# Interface mutations in a minibinder against catechol 2,3-dioxygenase

The target is catechol 2,3-dioxygenase from Halobacteria, possibly a single domain of it: MTATINHVSVLARDLDDSVAFYRDLFDMEPVPTPNFEVPVQWMQCGDAQLHLFEREVDAPSYHHFGITVPDFEAVYRYAVETDCFANWDDSAPGALFELPDGVVQLYINDPAGNLVEVDHPDVTTLDDDLREQITNRSELTSQSGEAARATLNLRE

The starting design is a 63-residue minibinder: SLEEVIDEYLDAVLSSDATPEEIEEAREIAERMRSKVESGKLTESKARIAIRVYEREWRKAHQ

The predicted pose of the binder on its target:
Amino acid sequence: MTATINHVSVLARDLDDSVAFYRDLFDMEPVPTPNFEVPVQWMQCGDAQLHLFEREVDAPSYHHFGITVPDFEAVYRYAVETDCFANWDDSAPGALFELPDGVVQLYINDPAGNLVEVDHPDVTTLDDDLREQITNRSELTSQSGEAARATLNLRE
Amino acid sequence: SLEEVIDEYLDAVLSSDATPEEIEEAREIAERMRSKVESGKLTESKARIAIRVYEREWRKAHQ
Repeated sequence: MTATINHVSVLARDLDDSVAFYRDLFDMEPVPTPNFEVPVQWMQCGDAQLHLFEREVDAPSYHHFGITVPDFEAVYRYAVETDCFANWDDSAPGALFELPDGVVQLYINDPAGNLVEVDHPDVTTLDDDLREQITNRSELTSQSGEAARATLNLRE
Repeated sequence: SLEEVIDEYLDAVLSSDATPEEIEEAREIAERMRSKVESGKLTESKARIAIRVYEREWRKAHQ
């Protein structure tokens, strides 16, 4: 028996804003949701769910989840239009990173300030101007040995 | 430069079978990017990338 991730739960500051964000940007659809003591909406995300619950608390500064998207560059353009690039540390908003397997990572904030990692499977398929902005993680930390063989989510 | 990248995008739109509405939308996109950079809300580098994505999407839709 193998466990699978069936959902991630994150807070919303305004539930309607968060629902619209994930629906419009990531094509997640709201699904039937049980009643709770606070406003809650469950969203379908591929084979898993994203659960949004409304609270008046700050989002965690570093905790995040990652999603693979079919059009990474369209998400980047959306982030430019809406100014949702992450500022989670001293890195510049919209910094792009390449993993050893060629996956490219972008970090954005949702309306509540949750950190979301957006992944693209193959750096070689990206526009040249965008590729020019990518920092290979080997420039930041050595990726030798077993690290050089790391792959992000080759199954589903 | 941002203006060179904008010129290339608008050229792609104008040399296609774009409707007047599509041309106006492209001009509005360009002006929004200029405005964001001028106000300091966006770096010129990010604006150039966004415009190139718009151009790629345009060319793909109008091959």

The site is largely helical, with the target's Tyr76, Val80 and Leu130 lying among charged residues that include Glu73, Arg77, Glu81 and Asp129. Binder helix 3 supplies most contacts, helped by helix 2 and the loop between them. All mutations are in the binder, and residues numbered above 63 belong to the target. Structures and changes in binding alike come from computation, not measurement.

## Helix 3 and the surface around target Tyr76

In round 1, predicted affinity after Ile49Val and Lys60Tyr stands above that of the starting design. The smaller valine keeps the packing against target Tyr76, Asp129 and Leu130 but gives up Gln133, while position 60 makes no lasting contact in either form. Binder Ser45 and Arg48 gain polar bonds to Asp129, and Arg52 pairs with Asp127, although Lys46 leaves Phe85. Neither mutation is tested alone, and both enter the current lead.

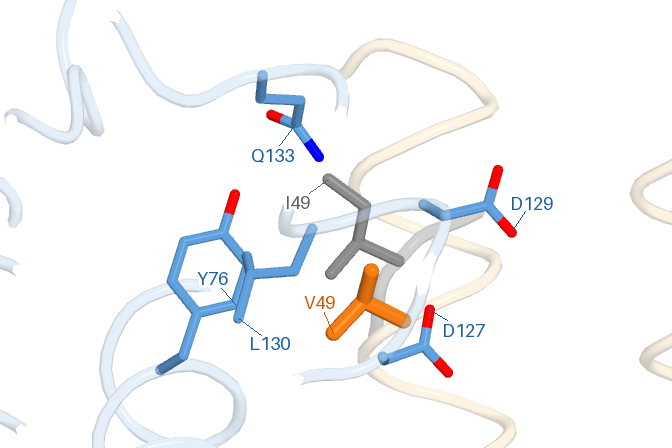
Ile49Val is shown with the old side chain gray, the new one orange, and target Tyr76, Asp129, Leu130 and their neighbors blue. Here and below, any dashes link polar atoms that lie close in one sampled model; some don't hold up in repeat predictions, and the text doesn't count them.

Round 2 evaluates Val49Ala, and the result is modelled to bind about as tightly as the current lead. Alanine still touches target Asp129 and Leu130 but no longer reaches Tyr76. New packing by binder Lys46 and Arg52 may offset this and the polar bonds lost nearby. Val49 stays.

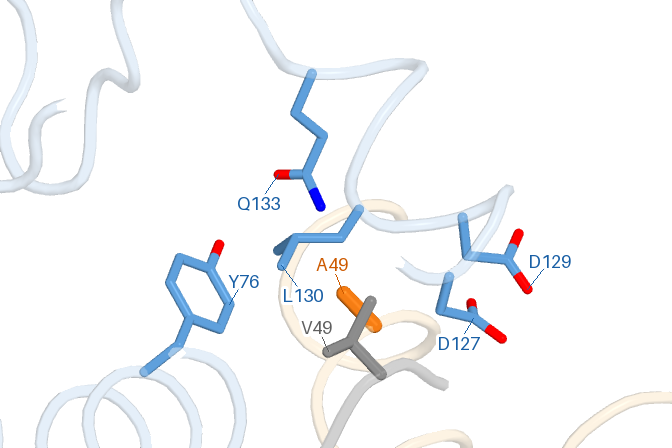
Val49Ala is shown beside target Tyr76, Asp129 and Leu130.

In the round 3 variant, with Lys46Val, Val49Asn and Ala50Ser, predicted binding is far weaker than in the current lead. No reliable complex emerges. In the lead, Lys46 hydrogen-bonds to the backbone of target Pro93, and Ala50 rests against Arg77 and Val80. Losing that bond or burying polar groups at 49 and 50 could each be responsible.

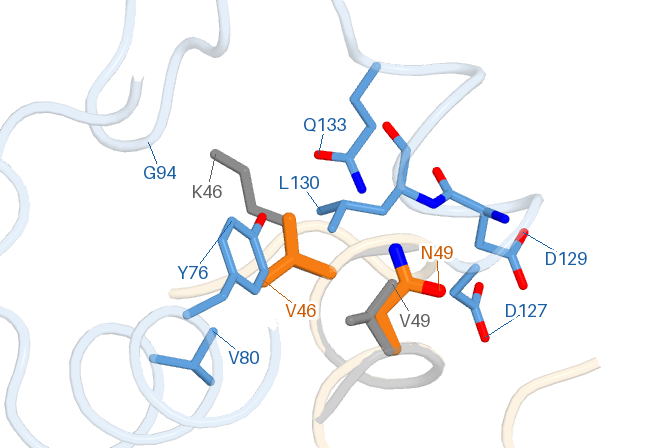
Val49Asn and Lys46Val are overlaid on the earlier pose near target Tyr76, Val80 and Leu130.

In round 4, Lys46Glu with Ile51Val appears strongly unfavorable to computed binding. The binder cannot be placed with confidence. Ile51 has no persistent target contact, so suspicion falls on the charge reversal at Lys46, which lies against target Tyr76, though the pair does not isolate it.

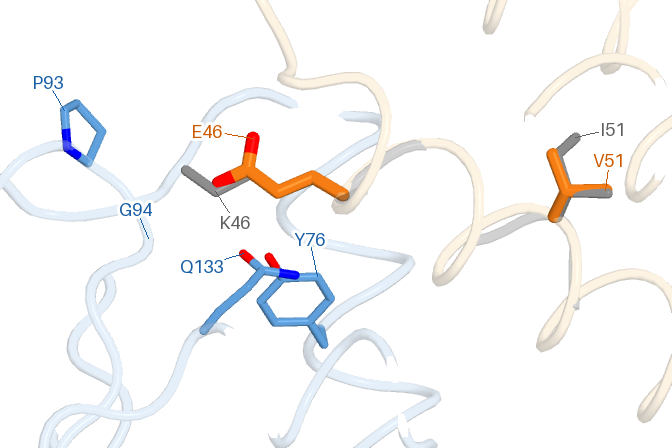
Lys46Glu and Ile51Val are overlaid on the earlier pose with target Tyr76, Pro93 and Gly94.

Under Thr19Ser, Val49Ile and Tyr54His in round 5, the interface is predicted to become much weaker. Its geometry is uncertain. Thr19 sits in a loop that does not engage the target, and Ile49 restores the starting residue. The likeliest cause is therefore the loss of Tyr54, whose ring lies against target Arg77 while it hydrogen-bonds to Glu81.

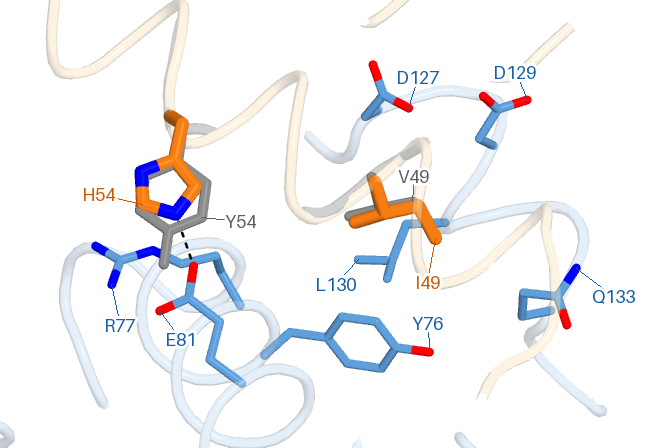
Val49Ile and Tyr54His are shown with target Tyr76, Arg77, Glu81 and Leu130.

In round 6, there is reason to expect that Lys41Glu, Ser45Glu and Val49Ile leave binding about unchanged. Loop position 41 stays free of the target, and Ile49 touches the same residues as valine. Glu45 trades serine's hydrogen bonds for packing against target Gln133. Salt bridges from binder Arg48 to Asp129 and Arg52 to Asp127 disappear, perhaps balanced by new packing at Phe85 and Glu81. The current lead is kept.

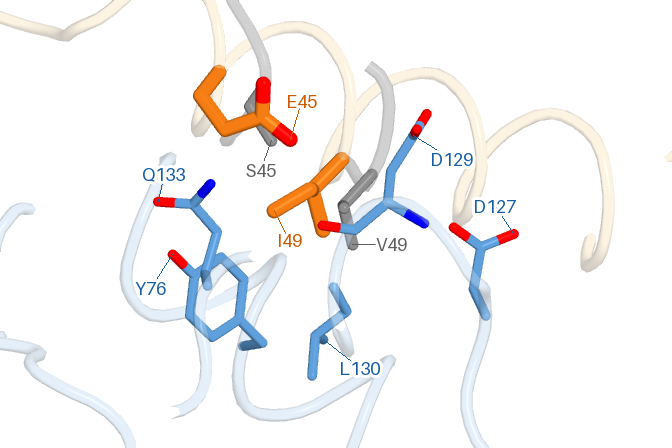
Val49Ile and Ser45Glu are shown near target Tyr76, Asp129 and Gln133.

## The middle of helix 3, near target Val80 and Pro93

In round 7, predicted affinity after Ala50Ile stands below that of the current lead. Isoleucine meets target Arg77 and Val80 as alanine does, but binder Met33 and Leu42 lose Val80, and Arg32 loses its salt bridge to Glu81. A side chain this large may hold helix 2 and the loop away from the target.

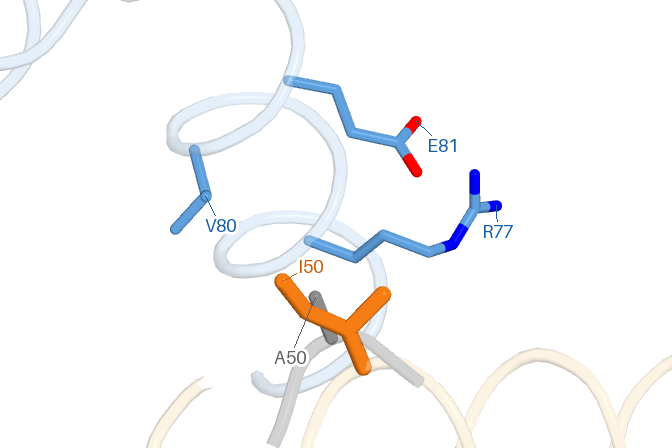
Ala50Ile is shown beside target Arg77, Val80 and Glu81.

Round 8 tests Lys46Glu with Trp58Phe, giving a binder modelled as far looser than the current lead. No dependable binding mode is found. Trp58 has no stable target contact, so the mutation shared with round 4 is again the probable cause.

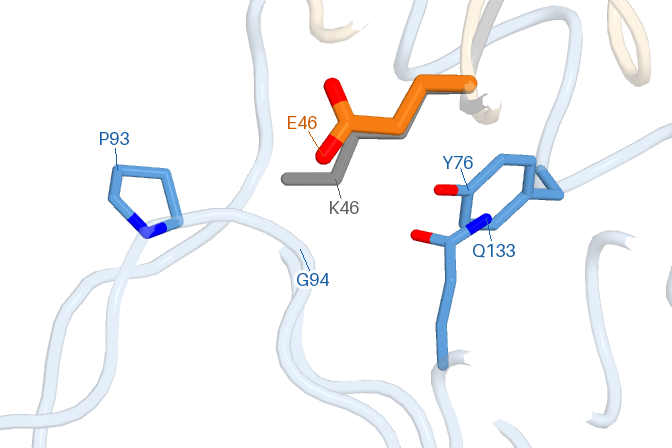
Lys46Glu is overlaid on the earlier pose near target Tyr76, Pro93 and Gln133.

With Lys46Glu alone in round 9, computed binding is far weaker than in the current lead. The complex is again unresolved, so this mutation suffices for the loss in this background. Glutamate cannot donate lysine's hydrogen bond to the target Pro93 backbone, and it adds negative charge near an acidic surface. This lead may be sensitive to either effect.

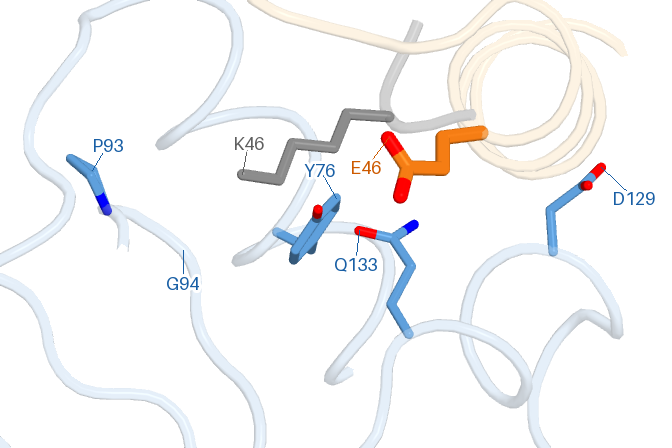
Lys46Glu is overlaid on the earlier pose with target Tyr76, Pro93 and Asp129.

In round 10, Ala50Val appears favorable to predicted binding and joins the current lead. Valine keeps target Arg77 and Val80 as partners. Binder Met33 loses Val80, but the Arg32 and Leu42 contacts that isoleucine disrupts survive. Valine plausibly fills the space better than alanine, with less crowding than isoleucine.

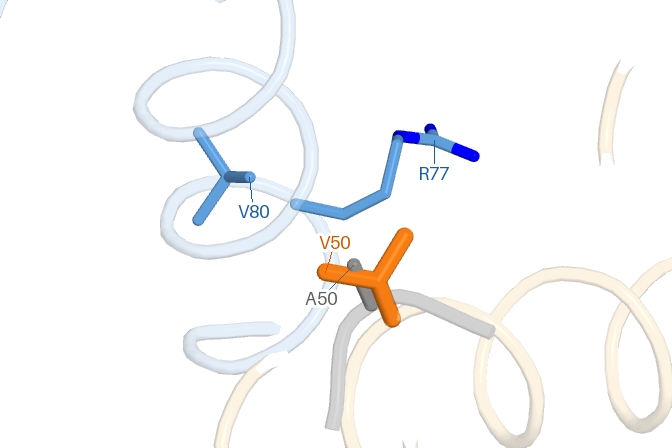
Ala50Val is shown with target Arg77 and Val80.

## Positions outside the contact face

Under Ile51Val in round 11, the modelled interface becomes neither clearly stronger nor weaker. Although it adjoins Val50 on helix 3, position 51 makes no sustained target contact with either side chain. The mutation is not retained.

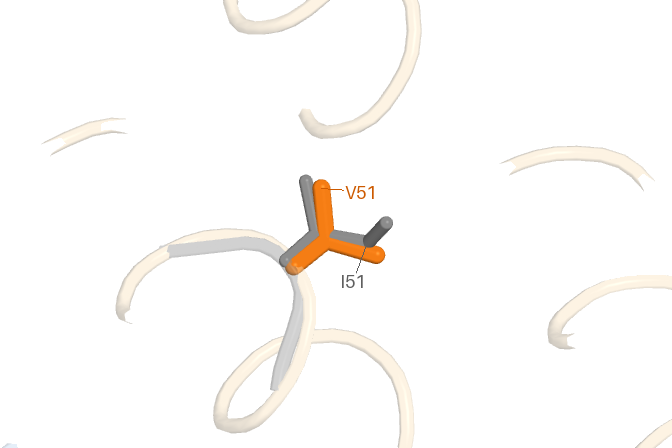
Ile51Val is shown with no target residue close enough to draw.

In round 12, Asp7Ala with Ile51Val is expected to make little difference to binding. Position 7, on helix 1, also lacks a target partner before and after, which probably explains why its charge is dispensable. Neither mutation is carried forward.

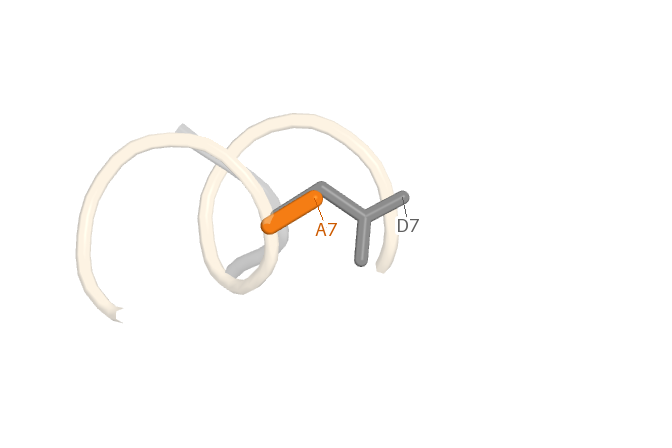
Asp7Ala is shown with no target residue in drawing range.

## Helix 3 and the acidic rim

In round 13, predicted affinity after Lys46Trp and Arg56Tyr stands far below that of the current lead. The variant has no trustworthy placement. In the lead, Lys46 now rests against target Gln133, and Arg56 forms salt bridges with Asp71 and Glu73. Tyrosine cannot replace that charge pairing, and tryptophan may be too bulky, but the effects are not separated.

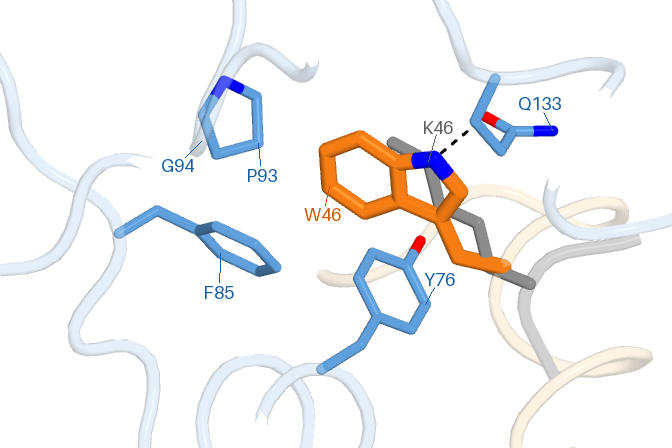
Lys46Trp is shown near target Tyr76, Phe85, Pro93 and Gln133.

Round 14 evaluates Leu42His, Lys46Glu and Trp58Phe, and the resulting binder is predicted to be tighter than the current lead. In the loop, His42 preserves leucine's packing against target Val80 and adds a hydrogen bond to Asp83. Glu46 only grazes Tyr76 and Gln133, Phe58 stays off the target, and binder Val53 loses Ala74. All three mutations are carried forward. Lys46Glu and Trp58Phe are the pair that fares so poorly in round 8, so His42, Val50 or both evidently change what position 46 tolerates, perhaps by anchoring the binder around Val80.

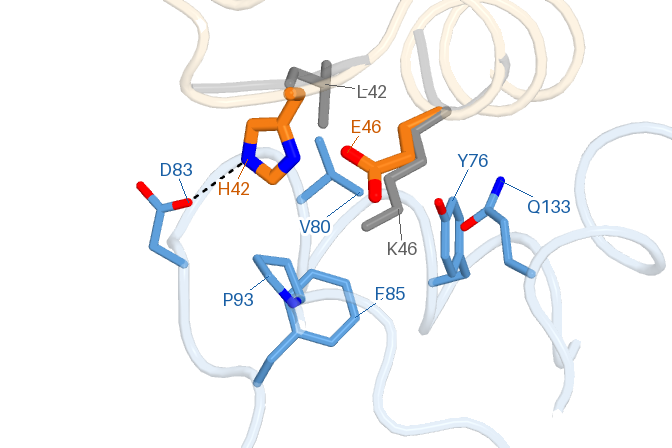
Lys46Glu and Leu42His are shown with target Tyr76, Val80, Asp83 and Gln133.

In the round 15 variant, with Met33Ala and Ser45Tyr, modelled binding is much weaker than in the current lead. Tyr45 lies against target Asp129 and Gln133 but lacks serine's hydrogen bonds to the Asp129 backbone and side chain. On helix 2, Ala33 gives up a marginal contact with Glu81, and Arg32 loses its salt bridge there. Either set of losses may outweigh a new hydrogen bond from His42 to the Val80 backbone.

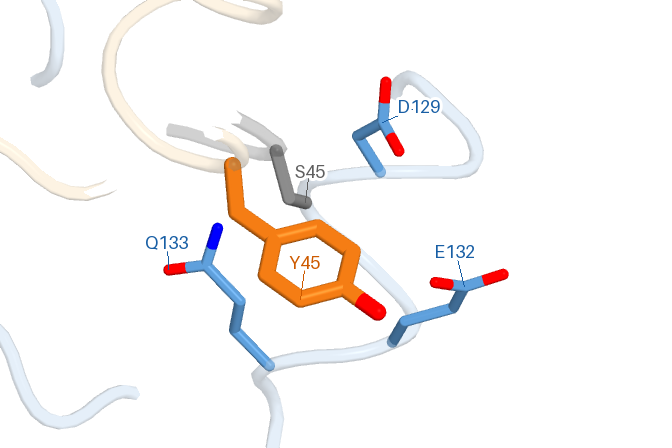
Ser45Tyr is shown beside target Asp129, Glu132 and Gln133.

In round 16, Arg32Pro, Tyr54Phe and Arg56Ala together seem highly unfavorable to computed binding. The salt bridges to target Glu81, Asp71 and Glu73 vanish, and the binder shifts position. Phe54 keeps the ring packing but has no hydroxyl to offer Glu81. Proline may also distort helix 2, and no single mutation can be assigned the loss.

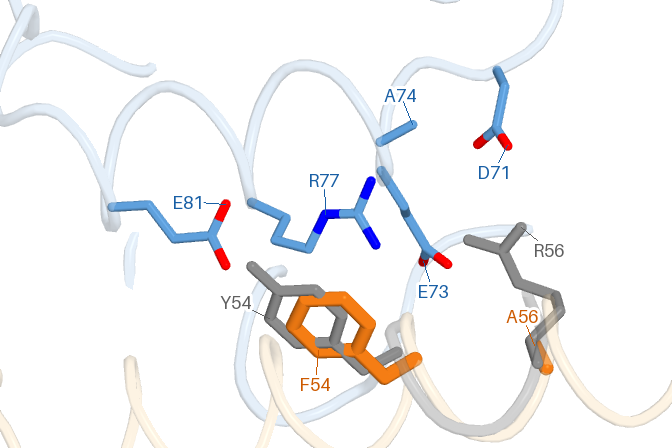
Tyr54Phe and Arg56Ala are shown with target Asp71, Glu73, Arg77 and Glu81.

Under Ser45Arg in round 17, the interface is predicted to become far weaker. Arginine forms salt bridges with target Asp129 and Glu132 and packs against Gln133, so its new contacts do not explain the result. Serine's close hydrogen bonds to Asp129 may be worth more here than charge pairs made by a long, flexible side chain.

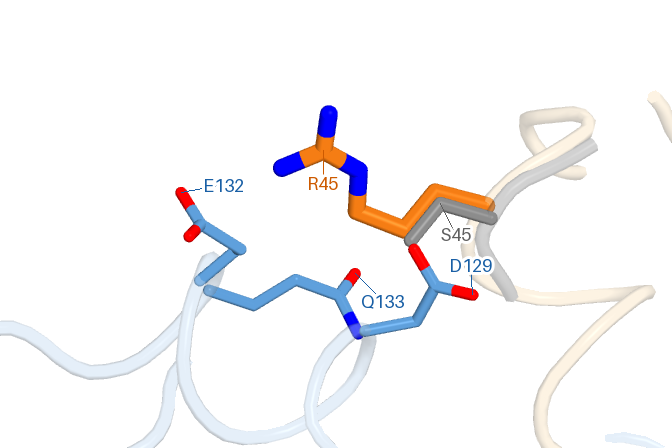
Ser45Arg is shown beside target Asp129, Glu132 and Gln133.

In round 18, there is reason to expect that His42Leu, Glu46Gln and Val50Glu make binding much weaker. No credible complex is obtained. Leu42 cannot hydrogen-bond to target Asp83, and Glu50 would press a charge against nonpolar Val80. Both are plausible causes, and the contribution of Gln46 is unknown.

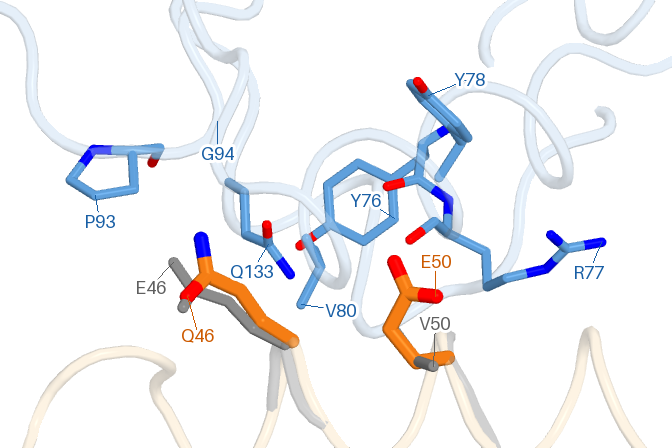
Glu46Gln and Val50Glu are overlaid on the earlier pose near target Tyr76, Arg77 and Val80.

## The whole interface

The best design comes from round 14 and carries Leu42His, Lys46Glu, Ile49Val, Ala50Val, Trp58Phe and Lys60Tyr. Its interface is modelled with confidence, and its predicted binding is far better than at the start.

Its sequence is: SLEEVIDEYLDAVLSSDATPEEIEEAREIAERMRSKVESGKHTESEARVVIRVYEREFRYAHQ

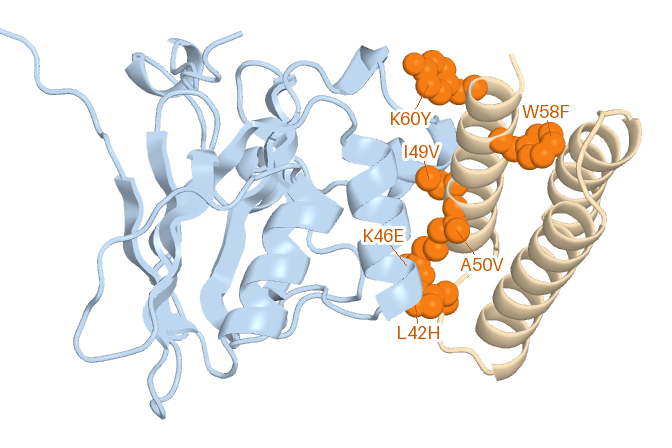
The final complex is shown with the target pale blue, the binder pale orange, and side chains that differ from the start as orange spheres.

The predictions favor compact nonpolar residues at the center of helix 3: Val49 against target Tyr76 and Leu130, Val50 against Arg77 and Val80, and Val53 against Glu73 and Arg77. Position 49 tolerates some variation in size, whereas position 50 prefers valine to both alanine and isoleucine.

Around this center, they favor positive charges and hydrogen-bond donors facing the target's acids. Binder Arg32 and Tyr54 engage Glu81; Lys36, Lys41 and His42 engage Asp83; Ser45, Arg48 and Arg52 engage Asp129; and Arg56 engages Asp71 and Glu73. They disfavor arginine at 45, as well as combinations that put tyrosine there, make 49 or 50 polar, or remove Tyr54 or Arg56. Glutamate at 46 is accepted only alongside His42 and Val50, so its effect has to be judged together with its neighbors.